Student: What is the starting design, and how does it sit on its target?
The target is FlgB, a flagellar basal body rod protein from Photobacterium: MLDSTLGFFSSALAIREQQLSLVSANIANRDTPNYKARDLEFNDVLTKLLKSDENNKNTIMGDIKFRGEITPKLDGNTVNDALETSKFSEYTTDYQMALEMLTTTRDSRLAAIRGK
The binder is a nanobody: QVQLVESGGGLVQPRGSLRLSCAASGFTFEKAIFSWYRQAPGKEREMVSTILPDSGTTNYSDSVKGRFTISRDNAKNTVYLHMNSLKPEDTAVYYCNAFWRGLQPWGQGTQVTVSS

Predicted structure:
Amino acid sequence: MLDSTLGFFSSALAIREQQLSLVSANIANRDTPNYKARDLEFNDVLTKLLKSDENNKNTIMGDIKFRGEITPKLDGNTVNDALETSKFSEYTTDYQMALEMLTTTRDSRLAAIRGK
Amino acid sequence: QVQLVESGGGLVQPRGSLRLSCAASGFTFEKAIFSWYRQAPGKEREMVSTILPDSGTTNYSDSVKGRFTISRDNAKNTVYLHMNSLKPEDTAVYYCNAFWRGLQPWGQGTQVTVSS
Repeated sequence: MLDSTLGFFSSALAIREQQLSLVSANIANRDTPNYKARDLEFNDVLTKLLKSDENNKNTIMGDIKFRGEITPKLDGNTVNDALETSKFSEYTTDYQMALEMLTTTRDSRLAAIRGK
Repeated sequence: QVQLVESGGGLVQPRGSLRLSCAASGFTFEKAIFSWYRQAPGKEREMVSTILPDSGTTNYSDSVKGRFTISRDNAKNTVYLHMNSLKPEDTAVYYCNAFWRGLQPWGQGTQVTVSS
């Protein structure tokens, strides 16, 4: 039985994990012609996940956005190494925050169930 | 250095309204997760509401959904909890909490009393 607070932070964690995967893919493709750097809009995806049933979650997590306002390189690639590295650090911190909130909430629920 | 200061608590009649404020200093306000917790006499502290840093996606416990609204004002470094349709069961000390870069500061709390 999942409560809404555990669901909230587990959804946030899943989105941060996907963002890290996308940034890693962007960095790996910095020299790939015509590659377009990708991300997820965290709050839009989280809001949709919290309102959706289980059947819609893969569709919502697949709502990938290309980074806007980036001047493409001569080969059409839009990866900016400095930006992607900065995003990787930012999303790592965000992931750790979500994980700690999830863990703290889970431990509090476990303590209440055990009667201590 | 890092501080959260709650205010706005008081005595209110049932079905009344109250707005709590949490003034934050000493960290990057716009990048932190903020939560309101409450603790009634003889009960464990429970999470009431959470607001995330980006566009401010929110979550509420089932007991307050539809009655309470959390919001943030990044210009004033302040988080609010707008409490409507108050019930005697909402009587508690309300605490503001933040998560930022491994730090988890708490305020000292503000008392809310809903008379019967």

Tutor: It has no well-defined position on FlgB. All structures and outcomes here come from prediction and may not reflect real binding. Residues are numbered sequentially along each chain, without an antibody numbering scheme.

Student: Would K31F in the binder's CDR1, with R101T in CDR3, hurt how it sticks?

Tutor: Yes, it's predicted to hurt. The mutant trades positive charges for an aromatic ring and a small polar group. Neither design settles into a reliable pose, so contacts can't explain the loss.

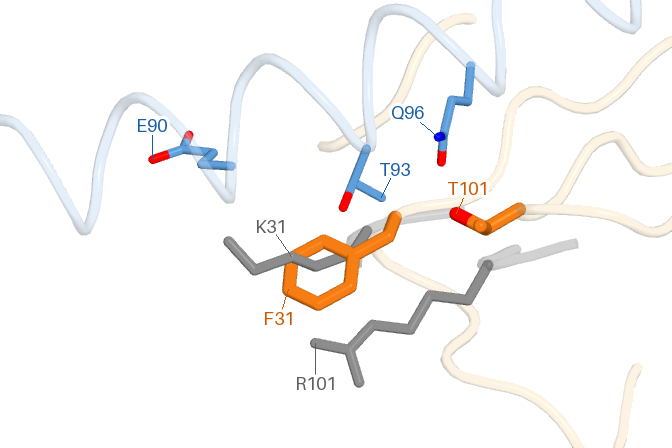
K31F and R101T near target E90, T93 and Q96, with old side chains gray, new ones orange and target residues blue. Each close-up shows one of several predicted models, with close polar atoms joined by dashes; the text goes by what most predictions agree on, which may be fewer bonds.

Student: Would swapping the starting design for the S35T, F99K mutant improve our hit?

Tutor: No, a predicted setback. CDR1 gains a methyl group and CDR3 exchanges a ring for a positive charge. The placement stays uncertain, and neither change can be singled out.

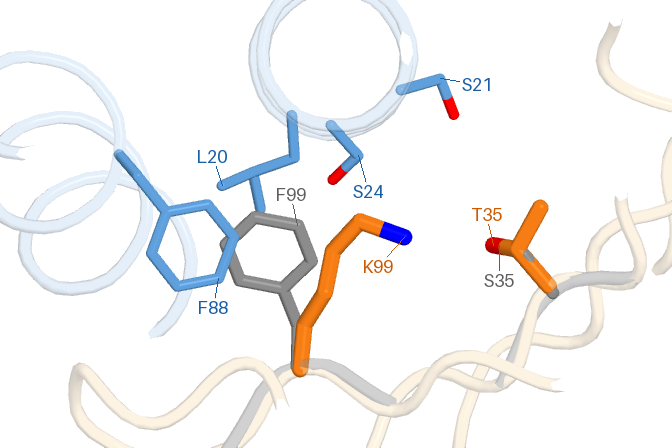
F99K and S35T with target L20, S21, S24 and F88, the old binder laid onto the new pose.

Student: How do S35G in CDR1 and T58I in CDR2 change affinity?

Tutor: They probably lower it, by prediction. Glycine removes a side chain and isoleucine replaces a hydroxyl with hydrocarbon, but there is no dependable interface to interpret.

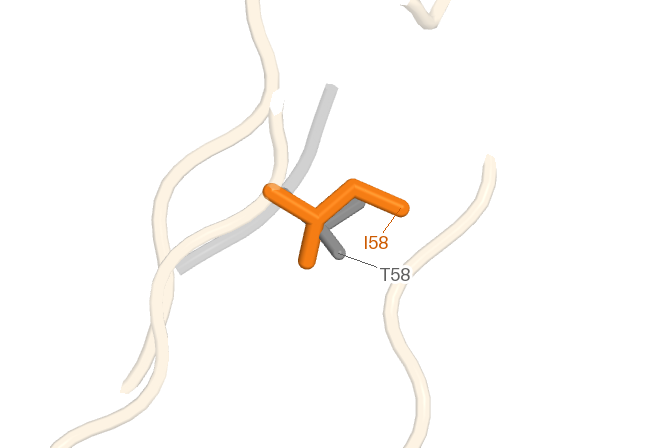
T58I, with the old binder laid onto the new pose and no target residue close enough to draw.

Student: Would D54I in CDR2 hurt binding?

Tutor: No, no real effect is expected. Replacing the acid with a hydrophobic side chain leaves the pose unresolved, and the starting design remains the current lead.

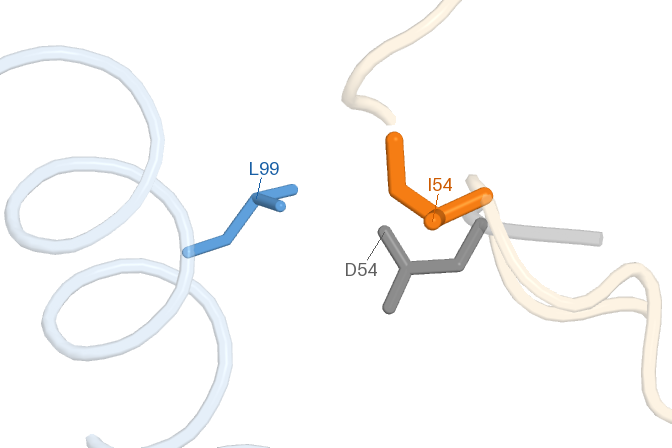
D54I with target L99, the old binder laid onto the new pose.

Student: Would taking L52F, also in CDR2, be an improvement?

Tutor: No, it's modelled as a setback. Phenylalanine offers more hydrophobic surface than leucine, yet the binder still finds no clear site.

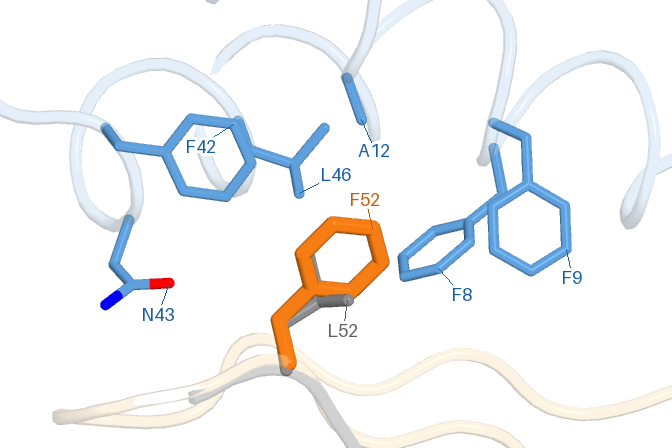
L52F with target F8, F9, A12, F42, N43 and L46.

Student: What does L52V do to affinity?

Tutor: It's expected to lower it. Valine is shorter and branches nearer the backbone. Leucine thus beats both a larger and a smaller replacement here, though without a trustworthy pose the reason is unclear.

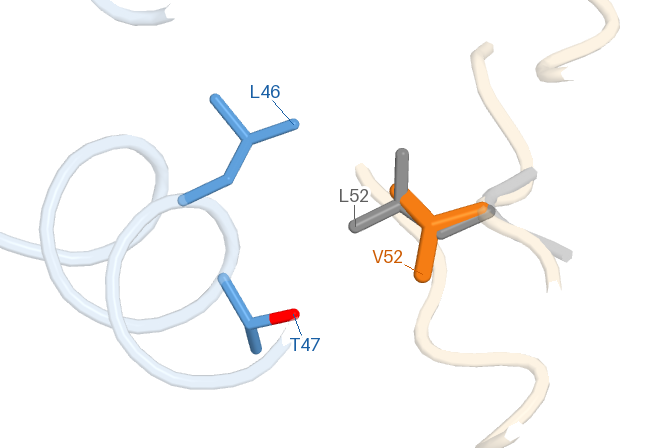
L52V with target L46 and T47, the old binder laid onto the new pose.

Student: Would T50V and T57V, both in CDR2, hurt how it sticks?

Tutor: No, they should help, according to the prediction. A defined pose appears, with binder V50 against target F8 and F9, and binder V57 against target F8, N43 and L46. Valine has threonine's shape with a methyl in place of the hydroxyl. These helical residues form a mostly hydrophobic patch, so the mutant plausibly avoids burying polar groups that lack partners. The pair shares the credit, and this becomes the current lead.

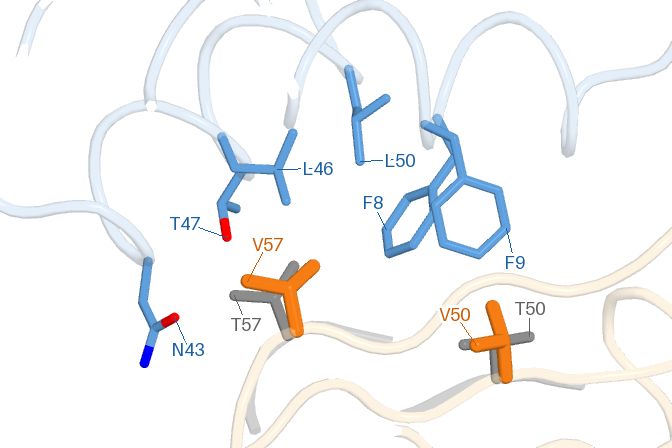
T57V and T50V with target F8, F9, N43, L46, T47 and L50.

Student: Would swapping the current lead for its T58M mutant improve our hit?

Tutor: No, a computed setback. Binder T58 only grazes target F8, yet with the longer, flexible methionine the pose becomes uncertain. So light a contact doesn't explain that.

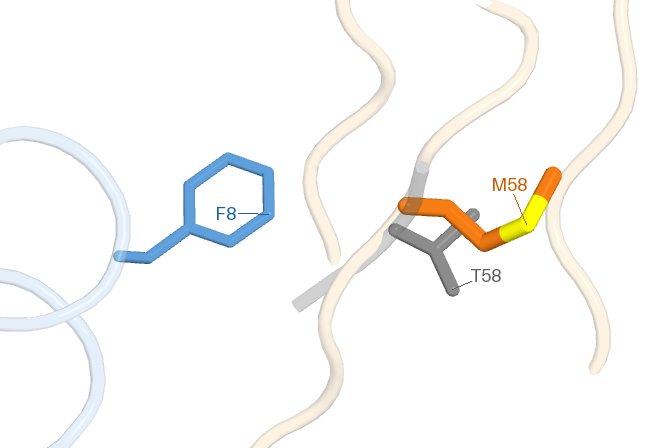
T58M with target F8.

Student: How do V50T and T58L change affinity?

Tutor: They're predicted to lower it sharply. Binder V50 rested on target F8 and F9, with binder T58 brushing F8, and now no reliable pose remains. Returning a hydroxyl to that aromatic surface is a plausible cause, but the larger residue at 58 may contribute too.

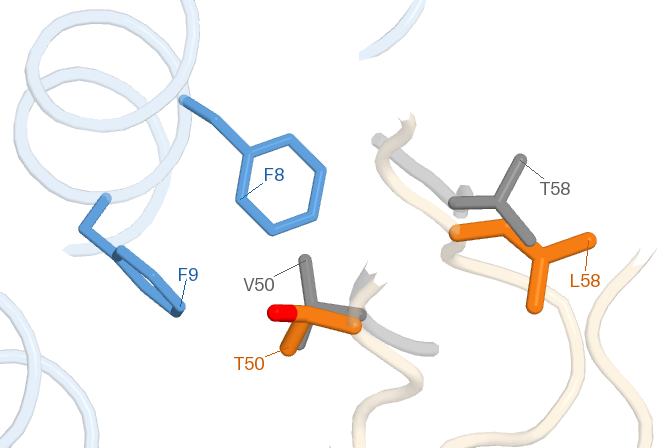
V50T and T58L with target F8 and F9.

Student: Would L52F hurt in the current lead, paired with F99I in CDR3?

Tutor: No, the prediction is about level. Binder L52 touches target F8 and F42, and phenylalanine also reaches F9 and A12. Binder I99 keeps the old ring's contacts with target M97, E100 and M101. Elsewhere, binder Y37 meets target T104, and binder Q104 hydrogen-bonds to that same threonine. The added contacts bring no net gain, so the current lead stays.

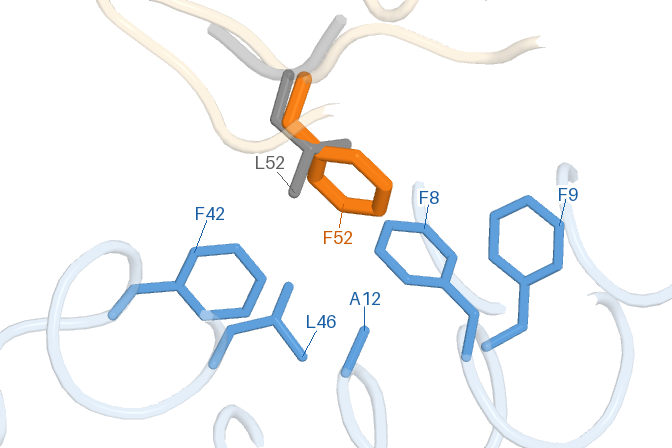
L52F with target F8, F9, A12, F42 and L46.

Student: Would moving to S55N with T58A, both in CDR2, improve our hit?

Tutor: Yes, a predicted improvement. Binder S55 hardly reached target N43, whereas N55 makes a hydrogen bond with it involving the backbone. Binder A58 skims target F8 just as threonine did. The new bond may secure the loop beside the hydrophobic patch, although the smaller residue at 58 could also matter. Both changes join the current lead.

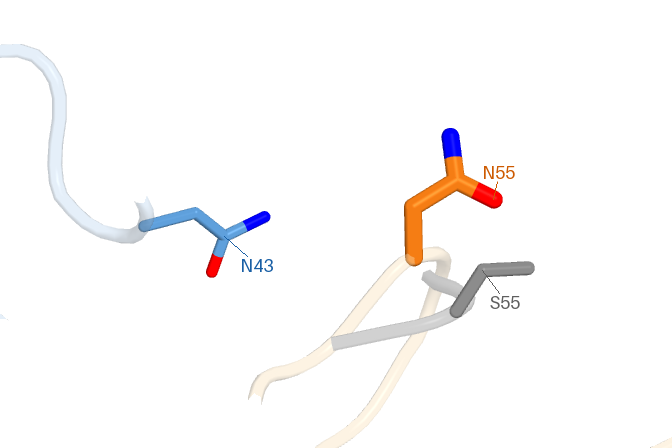
S55N with target N43.

Student: How does L52F together with V57T change affinity?

Tutor: It's expected to fall steeply. Binder L52 lay against target F8 and F42, and binder V57 against F8, N43 and L46, but the mutant has no convincing pose. Since F52 was tolerated alongside I99, I suspect the hydroxyl at 57, facing mostly hydrophobic neighbours. That isn't isolated, and L52F alone did set back the starting design.

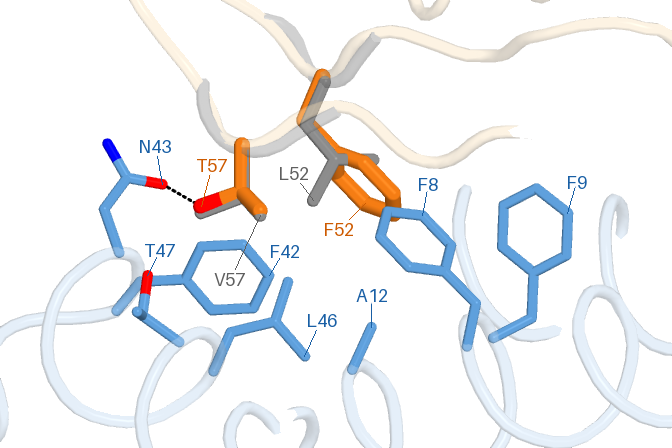
L52F and V57T with target F8, F9, A12, F42, N43, L46 and T47.

Student: Would D54R hurt how the binder sticks?

Tutor: No, it's predicted to help. Binder D54 put a negative charge near target E90, also negative. Arginine instead lies along E90 and forms salt bridges with it and target D94. It comes close to the target's positive R16, but turning repulsion into attraction at the acids apparently outweighs that. As the only change, R54 gets the credit and enters the current lead.

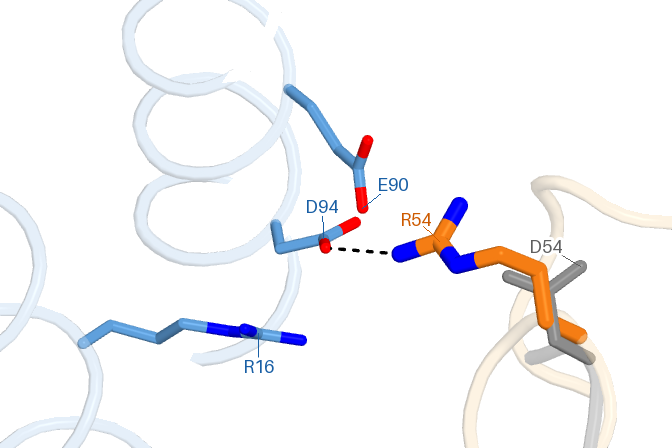
D54R with target R16, E90 and D94.

Student: Would swapping the current lead for the K31R, V50I mutant be an improvement?

Tutor: No, a large setback in the prediction. Binder residue 31 stays positive and only glances off target M97, while I50 meets target F8 and F9 just as valine did. Isoleucine's extra carbon might crowd those rings, but the unchanged partners don't explain the drop, and R31 can't be excluded.

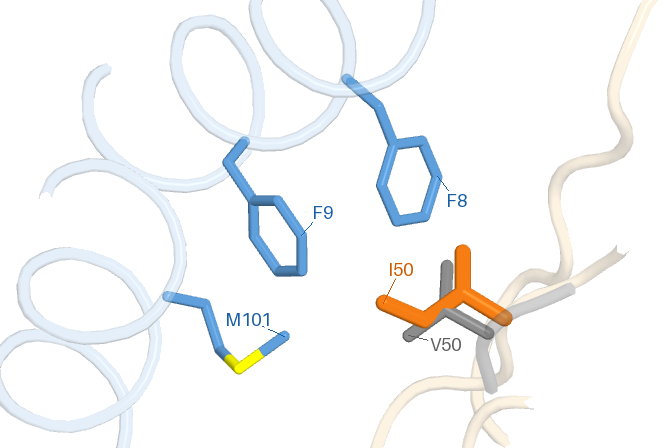
V50I with target F8, F9 and M101.

Student: How do F99H and W100Y in CDR3 change affinity?

Tutor: They probably raise it, by prediction. Binder F99 covered target M97, E100 and M101, while histidine keeps only M101. Binder W100 pressed on target M97, which tyrosine merely brushes. Smaller, more polar rings may suit this part of the helix, but the reduced contact doesn't itself account for the gain. Both go into the current lead.

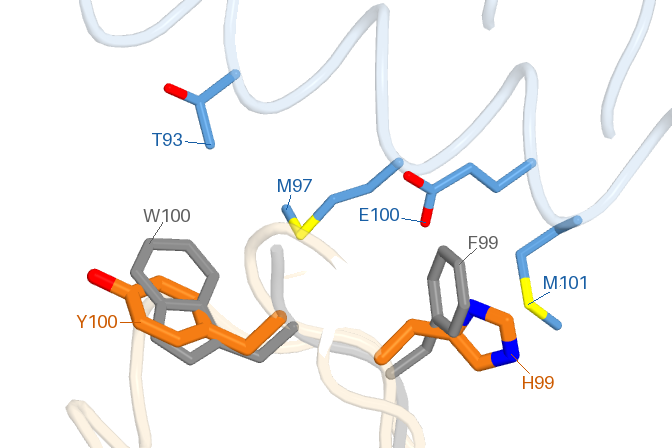
F99H and W100Y with target T93, M97, E100 and M101.

Student: Would L52R with R54K hurt binding?

Tutor: Yes, it's predicted to hurt badly. The pose is no longer reliable, and with it go binder L52's packing against target F8 and F42 and binder R54's salt bridges to target E90 and D94. A charge among aromatic rings could be costly to bury. Lysine stays positive but lacks arginine's broad hydrogen-bonding tip, so either change may be responsible.

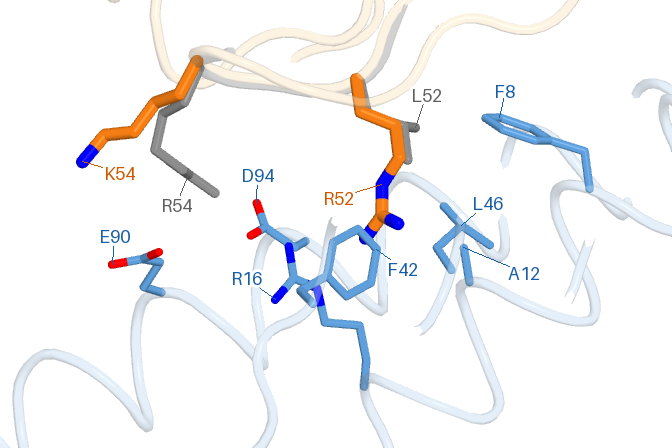
L52R and R54K with target F8, A12, R16, F42, L46, E90 and D94, the mutant laid onto the earlier design's pose.

Student: Would taking L52F with N55W improve our hit?

Tutor: No, a major setback is expected. Binder F52 extends leucine's contacts with target F8 and F42 to F9, A12 and L46. Binder M47 also picks up target F9, and binder R101 meets target T93. However, binder W55 only skims target N43, losing asparagine's hydrogen bond. That loss, or the strain of fitting both bulky rings into one loop, may outweigh the extra packing.

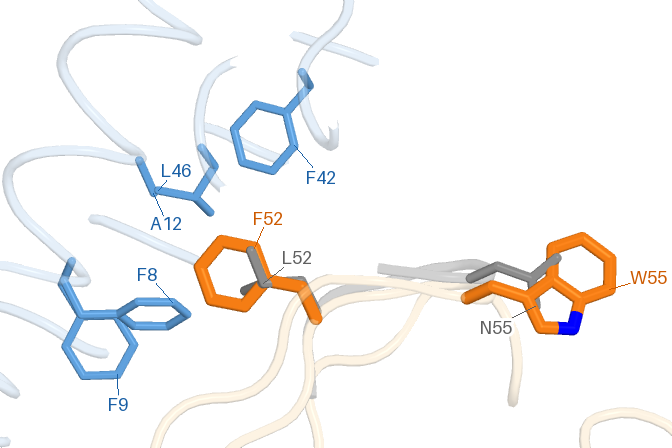
L52F and N55W with target F8, F9, A12, F42 and L46.

Student: Which design comes out best overall?

Tutor: The one carrying T50V, D54R, S55N, T57V, T58A, F99H and W100Y. It's predicted to be far better than the start, with moderate confidence in its interface.
Its sequence is: QVQLVESGGGLVQPRGSLRLSCAASGFTFEKAIFSWYRQAPGKEREMVSVILPRNGVANYSDSVKGRFTISRDNAKNTVYLHMNSLKPEDTAVYYCNAHYRGLQPWGQGTQVTVSS

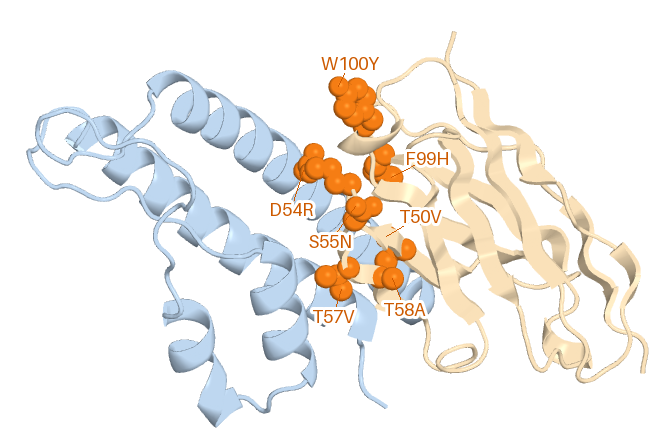
The whole final complex, with the target pale blue, the binder pale orange and side chains that differ from the start as orange spheres.

Student: So what does this target want from a binder?

Tutor: The predictions favor a CDR2 that covers the hydrophobic patch of target F8, F9, F42 and L46 with modest aliphatic side chains: valine at binder 50 and 57, and leucine at 52. Binder N59 also rests on F8. Around that patch, they favor arginine at binder 54 for target E90 and D94, asparagine at 55 to hydrogen-bond with target N43, and a small residue at 58. Binder I33 lies against target M97 and M101, with H99 also on M101, and histidine at 99 with tyrosine at 100 is preferred as a pair over the bulkier originals.

They disfavor an acid at binder 54 and a long side chain at 58. Mutants putting hydroxyls or a charge onto the hydrophobic patch fare poorly, as do those with isoleucine at 50 or tryptophan at 55, though each came with another change. Bulk added just to widen contact is also best avoided, since phenylalanine at 52 reaches more of the target without ever giving a better predicted design.